User: The target is a fasciclin domain-containing protein: MFRKIAIGTVAALFVVGASHARTEAAQQKDIVDTAVAAGSFKTLAAALTAAGLVDTLKGKGPFTVFAPTDDAFAKLPAGTVESLLKPENKAKLVRLLTYHVVAGKVMAADVVKVTSAKAVSGDTIMVKVANGGVTVDNANVVKTDIAASNGVIHVIDTVIMPKGF

The starting design is a 77-residue minibinder: SEEKKRELEEKLEEYEELALELADDPDEFRQYMAKYQFMVNLGKENDPEVLELLIEIMERMIRELEEIRREKEEENQ

A model of the two together, with the target as the first chain:
Amino acid sequence: MFRKIAIGTVAALFVVGASHARTEAAQQKDIVDTAVAAGSFKTLAAALTAAGLVDTLKGKGPFTVFAPTDDAFAKLPAGTVESLLKPENKAKLVRLLTYHVVAGKVMAADVVKVTSAKAVSGDTIMVKVANGGVTVDNANVVKTDIAASNGVIHVIDTVIMPKGF
Amino acid sequence: SEEKKRELEEKLEEYEELALELADDPDEFRQYMAKYQFMVNLGKENDPEVLELLIEIMERMIRELEEIRREKEEENQ
């Protein structure tokens, strides 16, 4: 029973909740805020801001995000991140970041059942399951099923790139 | 430009129509609509290079749904 169901203007007065425009339901962190709170996705957060994708990824979803860590970005050649963050490269950055997003809530149990996934960019991410692990393109999935209010995050150790990038 | 925004809007409408036609169940519908709404939000962008990219993405998304429609039609014969 959704006594605290926020249809915009509903507010609540108690522990289990009430039918109010309660910020408690809106305070379960979305994908962006979840990544920021984790502390190891500072480069991704800066990239999302530079690409104008923050509000888009705070949308309804559900979305699945393959989130590269700061260490994953550090594997890129020196100057690559700095170049991508320049305003003149915004379209290139949007292409790269939308390649990390899949529409829908794709849990790790579902990821291991497929050999590919379609990014919202329309490009195909290749999935391999081997040696007790999962890769997406050339990236290892190192943590799975990080819950967010509008989807799920899977952590990857390498930035993945669409063909022709 | 206004021309690129209009073109993007036309692609968004084409995709939405295909998605409504093709979705067989609520999960499939939610997936298609999540993509659609993601692109609608991005399409509020004014940068013409970003808009060109979004048009290209929409064209790929439409081709994907057209392929799915063809495959479903072949299965149903």

How does it sit?

Advisor: Its second helix lays Phe38 against a largely hydrophobic target patch, while its third runs past target residues 90–95 and 121–123. All structures and outcomes here are computed predictions, not laboratory measurements.

User: Binder Ala34 grazes target Gly61 to Phe63, Ala103 and Gly104; Phe38 contacts target Leu53, Thr56, Leu57, Phe63, Thr98, Val101 and Val120. Is predicted binding weaker or stronger with Ala34His and Phe38His?

Advisor: Far weaker, with no reliable placement. Histidine may be too polar for the patch or too bulky at 34; the effects cannot be separated.

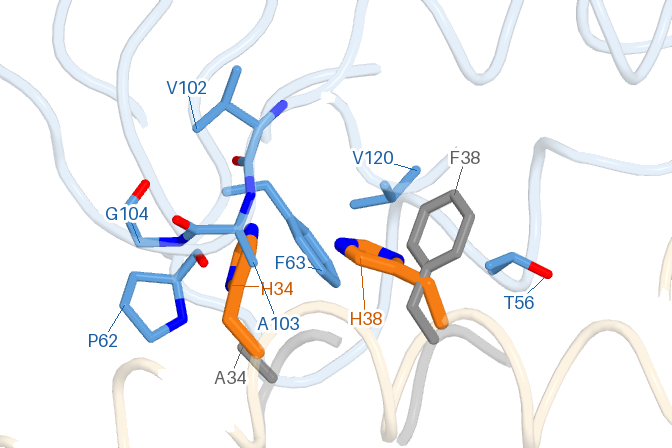
Ala34His and Phe38His overlaid on the earlier pose, with old side chains gray, new ones orange, and target residues, including Thr56, Phe63 and Val120, blue. Dashes in these pictures mark polar contacts in a single prediction; only those that persist from model to model count as bonds in the text.

User: At that same patch, is the predicted effect of Phe38Val on affinity positive, negative or null?

Advisor: Strongly negative. Valine reaches only target Thr56, Phe63 and Val120, probably leaving empty much of the space the ring fills.

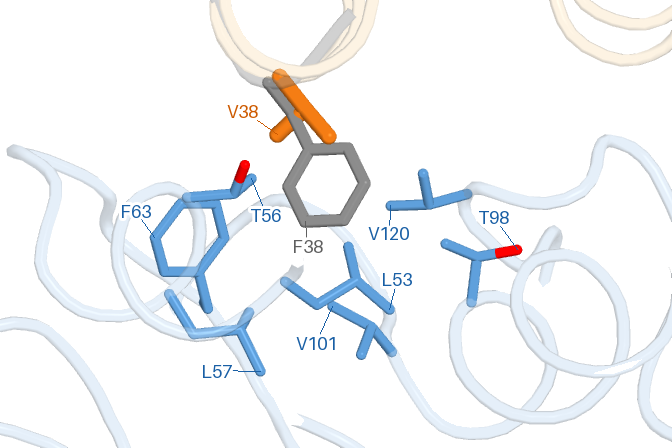
Phe38Val among target Leu53, Thr56, Phe63 and Val120.

User: Binder Val50 rests on target Lys90 and Ala91, and Glu64 brushes target Lys118. How do Val50Phe and Glu64Gln look?

Advisor: Poor; predicted binding deteriorates sharply, and no dependable pose emerges. The ring may crowd the interface, though neither substitution is isolated.

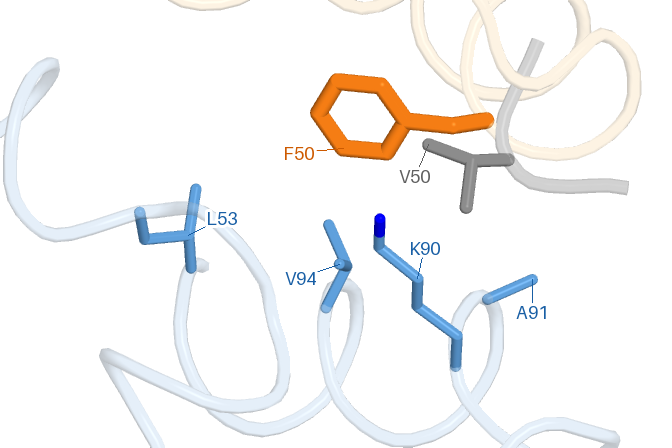
Val50Phe beside target Lys90, Ala91 and Val94.

User: Binder Gln37 has no stable contact, while binder Leu53 meets target Ala91, Val94 and Arg95. Weaker or stronger with Gln37Trp and Leu53Ile?

Advisor: Far weaker, in the prediction. The placement is too uncertain for contacts to explain why.

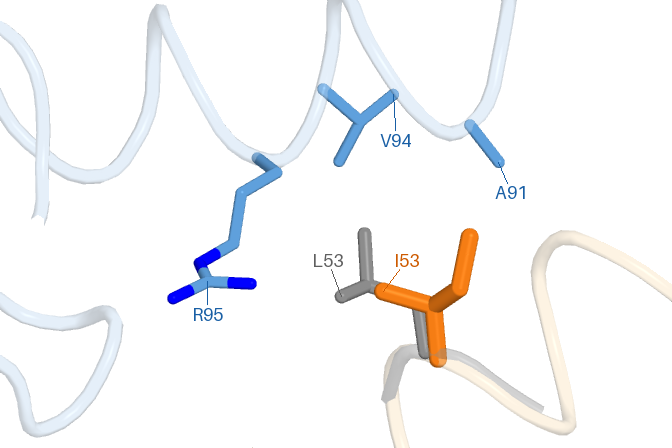
Leu53Ile overlaid on the earlier pose, near target Ala91, Val94 and Arg95.

User: Binder Arg60 pairs with target Asp123 and hydrogen-bonds to the target's Ser121 backbone, close to its Arg95. What is the effect of Arg60Lys?

Advisor: Positive for predicted affinity, making this the best design so far. Lysine keeps the salt bridge and lies against target Gly122, while binder Glu64 pairs with target Lys118. Less repulsion from target Arg95 may contribute. Lys60 carries forward.

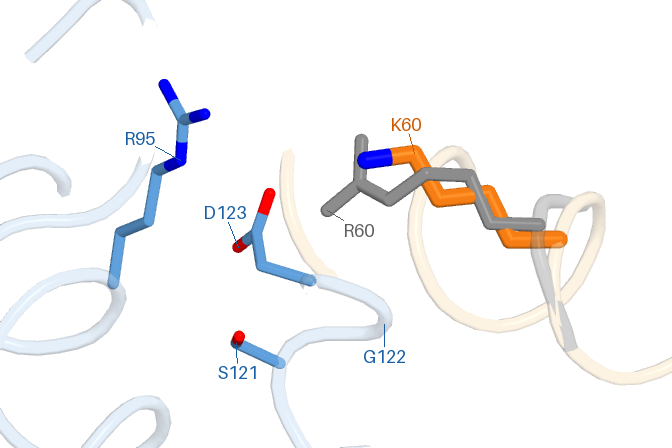
Arg60Lys with target Arg95, Ser121, Gly122 and Asp123.

User: Binder Val50 now touches target Lys90, Ala91 and Val94, and binder Leu53 touches target Val94 and Arg95. How do Val50Trp and Leu53Val look?

Advisor: Poor; modelled binding falls steeply, without a credible pose. Tryptophan may be too large and valine too short, and either could be responsible.

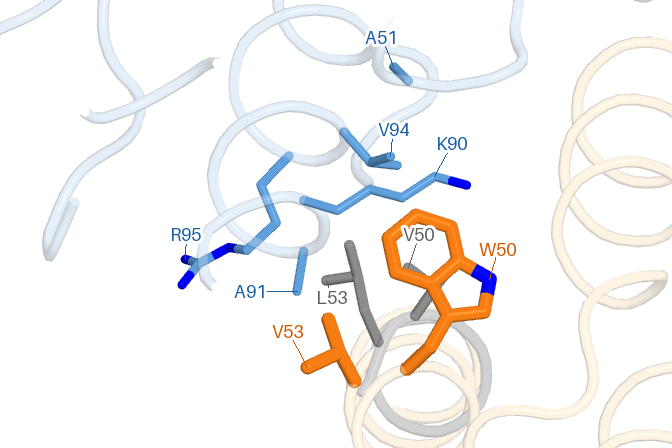
Val50Trp and Leu53Val near target Lys90, Ala91, Val94 and Arg95.

User: Binder Lys35 leans on target Ala103, and Glu45, in the binder's loop, forms a salt bridge with target Lys90. Weaker or stronger with Lys35Val and Glu45Gln?

Advisor: Stronger, as predicted binding goes, so both join Lys60 in the best design so far. Val35 only skims Ala103, and Gln45 hydrogen-bonds to Lys90. Binder Asn41 gains a hydrogen bond to the target's Thr56 backbone, and binder Met61 meets target Val120. The helices may settle more snugly, though neither substitution can take sole credit.

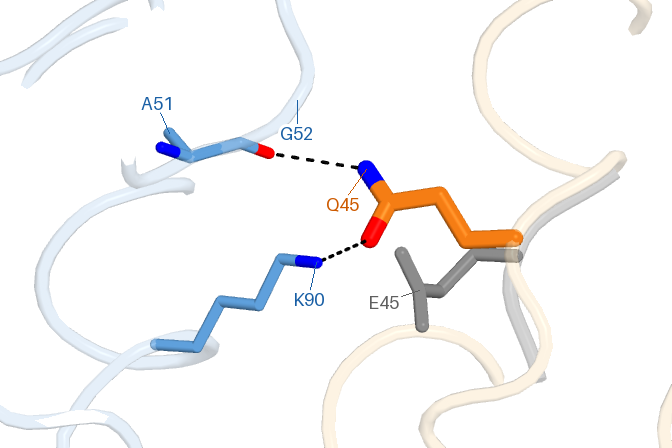
Glu45Gln beside target Ala51, Gly52 and Lys90.

User: Binder Leu53 still lies against target Val94 and Arg95. Is Leu53Gln positive, negative or null?

Advisor: Negative for computed affinity. Glutamine hydrogen-bonds to the target's Ala91 backbone and still touches Arg95, but loses Val94. The polar bond apparently cannot replace leucine's hydrophobic fit.

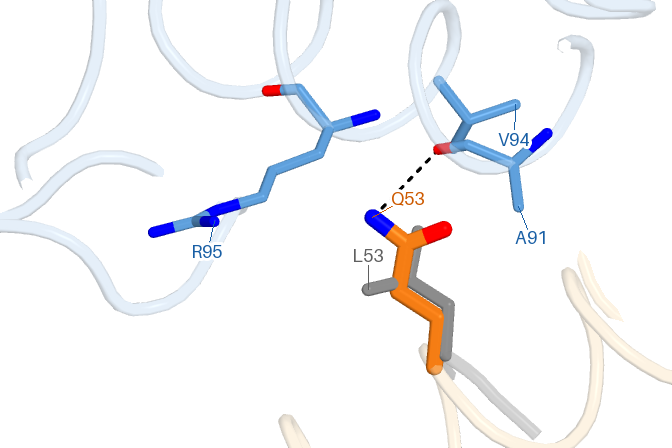
Leu53Gln with target Ala91, Val94 and Arg95.

User: Binder Leu42, in the second helix, contacts target Leu53. How does Leu42Val look?

Advisor: Poor; predicted binding declines. Valine touches target Leu53 and Thr56, and binder Gln45 reaches target Gly52. However, binder Phe38 loses target Leu53 and binder Val50 loses target Val94, suggesting that the shorter side chain disturbs neighboring packing.

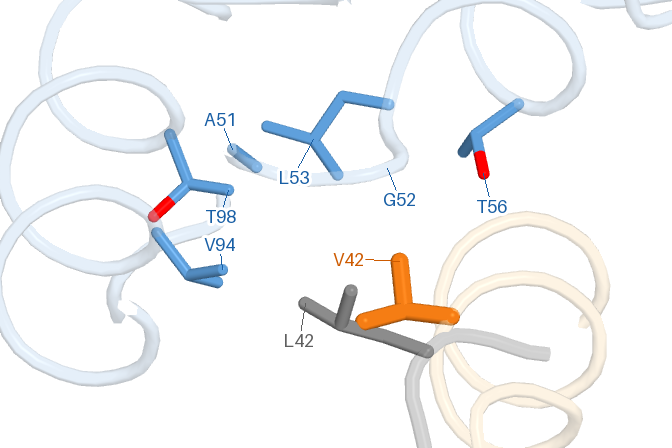
Leu42Val near target Gly52, Leu53 and Thr56.

User: Binder Met61 sits against target Val120. Weaker or stronger with Met61Gln?

Advisor: Neither; expected binding is about the same, and Met61 stays. Glutamine hydrogen-bonds to the backbone of Val120, perhaps offsetting the lost hydrophobic contact.

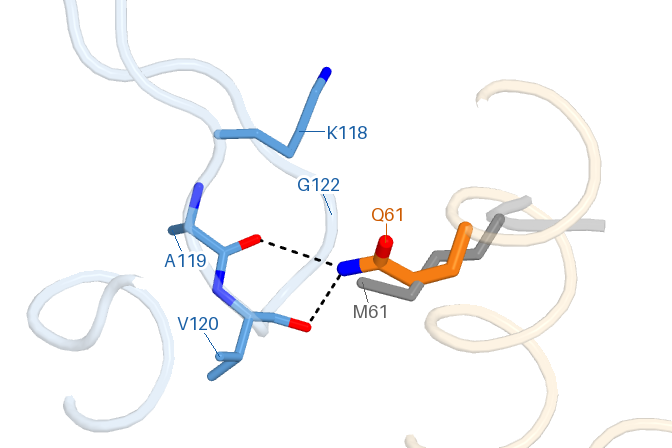
Met61Gln beside target Lys118, Ala119 and Val120.

User: Binder Gln37 now just reaches the target's Lys60. What effect does Gln37Asn have on predicted affinity?

Advisor: Essentially null, so Gln37 remains. The shorter amide has no lasting target contact, and there was probably little to lose.

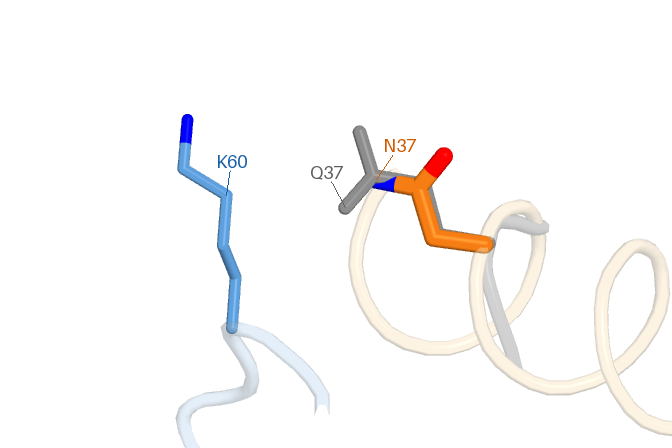
Gln37Asn with target Lys60.

User: Binder Val35 skims target Ala103, while Asn41 touches target Thr56 and hydrogen-bonds to its side chain and backbone. How do Val35Gln and Asn41Arg look?

Advisor: Unremarkable; modelled binding hardly changes, and neither is kept. Gln35 hydrogen-bonds to the target's Val120 backbone. Arg41 forms a salt bridge and a backbone hydrogen bond with target Asp55, lying along target Thr56 and Gly59. These gains may merely replace the asparagine's bonds.

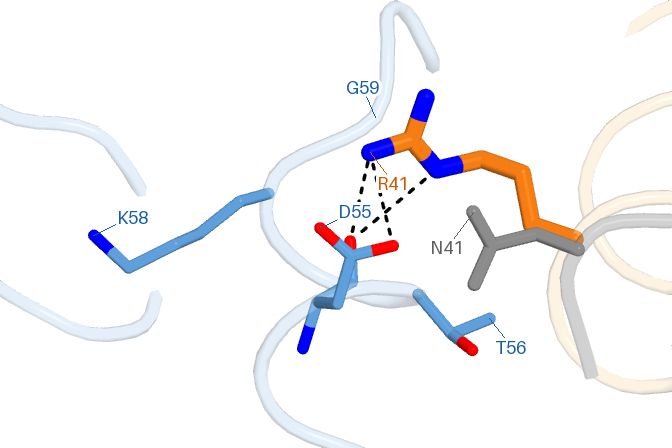
Asn41Arg near target Asp55, Thr56 and Gly59.

User: Binder Gln31 grazes target Ala103 and Gly104, and Asn41 has those bonds to target Thr56. Weaker or stronger with Gln31Arg and Asn41Gln?

Advisor: Neither, by prediction, so the pair is dropped. Arg31 sits more firmly on Ala103 and Gly104, while Gln41 touches target Asp55 and Thr56 without hydrogen bonds. Added packing may balance the lost bonds.

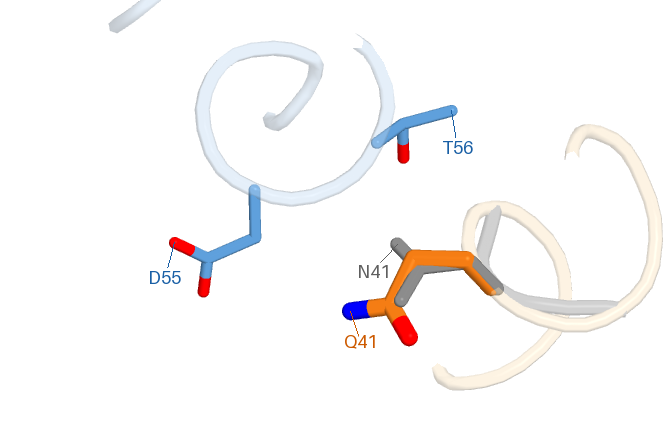
Asn41Gln beside target Asp55 and Thr56.

User: Binder Glu64 has a salt bridge to target Lys118. Is Glu64Tyr positive, negative or null?

Advisor: Roughly null for computed affinity; Glu64 stays. Tyrosine rests against Lys118, so ring packing seems able to stand in for charge pairing here.

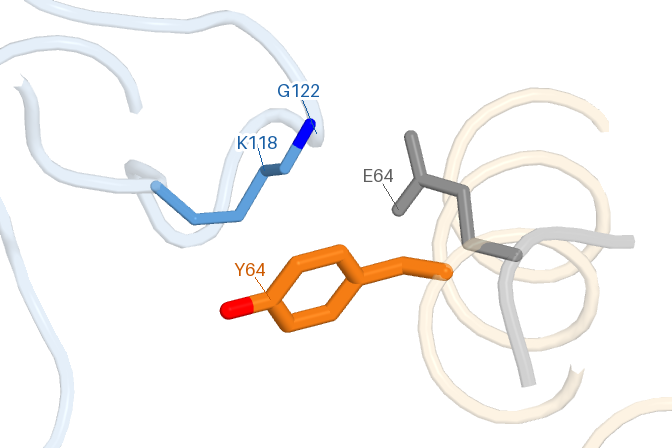
Glu64Tyr with target Lys118 and Gly122.

User: Binder Phe38 contacts target Leu53, Thr56, Leu57, Phe63, Thr98 and Val120, and binder Leu53 meets target Val94 and Arg95. How do Phe38Leu and Leu53Ile look?

Advisor: Poor; predicted binding deteriorates greatly. Leu38 retains only Thr56, Phe63 and Val120, Ile53 touches only target Ala91, and binder Asn41 loses its hydrogen bonds to Thr56. Shape appears to matter beyond hydrophobicity, though each substitution's share is unknown.

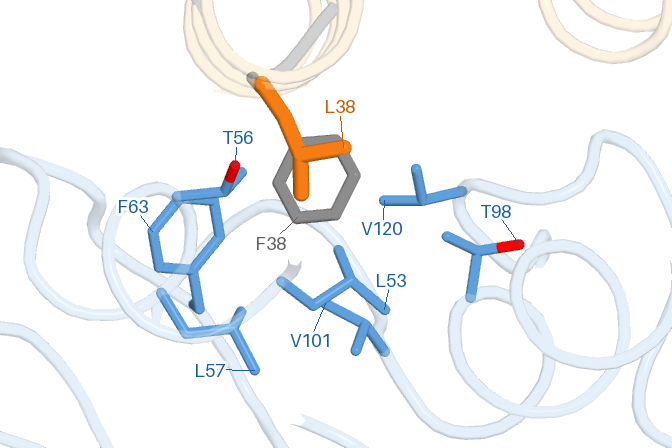
Phe38Leu among target Leu53, Thr56, Phe63 and Val120.

User: Binder Arg30 lies on target Pro62, and Gln31 brushes target Ala103 and Gly104. Weaker or stronger with Arg30Asp and Gln31Ser?

Advisor: Neither; expected binding is similar, and the pair is not retained. Both new residues make only glancing contact, while binder Ala34 settles against target Gly61 and Phe63. This edge seems tolerant.

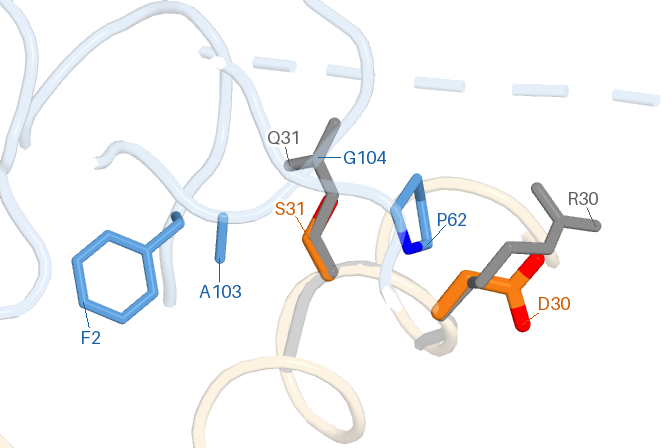
Arg30Asp and Gln31Ser near target Pro62, Ala103 and Gly104, with the old binder overlaid on the new pose.

User: Which design is best overall?

Advisor: The one with Lys35Val, Glu45Gln and Arg60Lys, predicted to bind far better than the start, with a confidently modelled interface: SEEKKRELEEKLEEYEELALELADDPDEFRQYMAVYQFMVNLGKQNDPEVLELLIEIMEKMIRELEEIRREKEEENQ

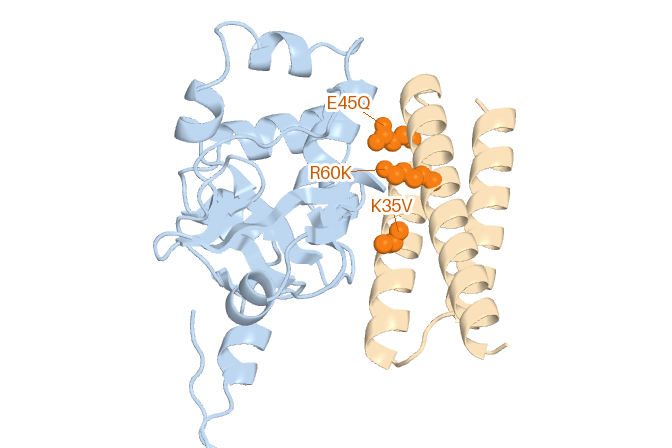
The final complex, with the target pale blue, the binder pale orange, and Lys35Val, Glu45Gln and Arg60Lys as orange spheres.

User: What does this target want from a binder?

Advisor: The predictions favor phenylalanine at binder position 38, filling the patch around target Leu57, Phe63 and Val120, supported by leucines at 42 and 53 and probably a compact Val50. They prefer lysine to arginine at 60, which in the final design hydrogen-bonds to the target's Gly122 backbone, and they favor Val35 and Gln45 as a pair. Binder positions 30, 31, 41, 61 and 64 appear more accommodating.

They argue against shrinking Phe38 or Leu42 and against making binder Leu53 polar. Large aromatics at 50 also look risky, though that evidence comes only from paired substitutions.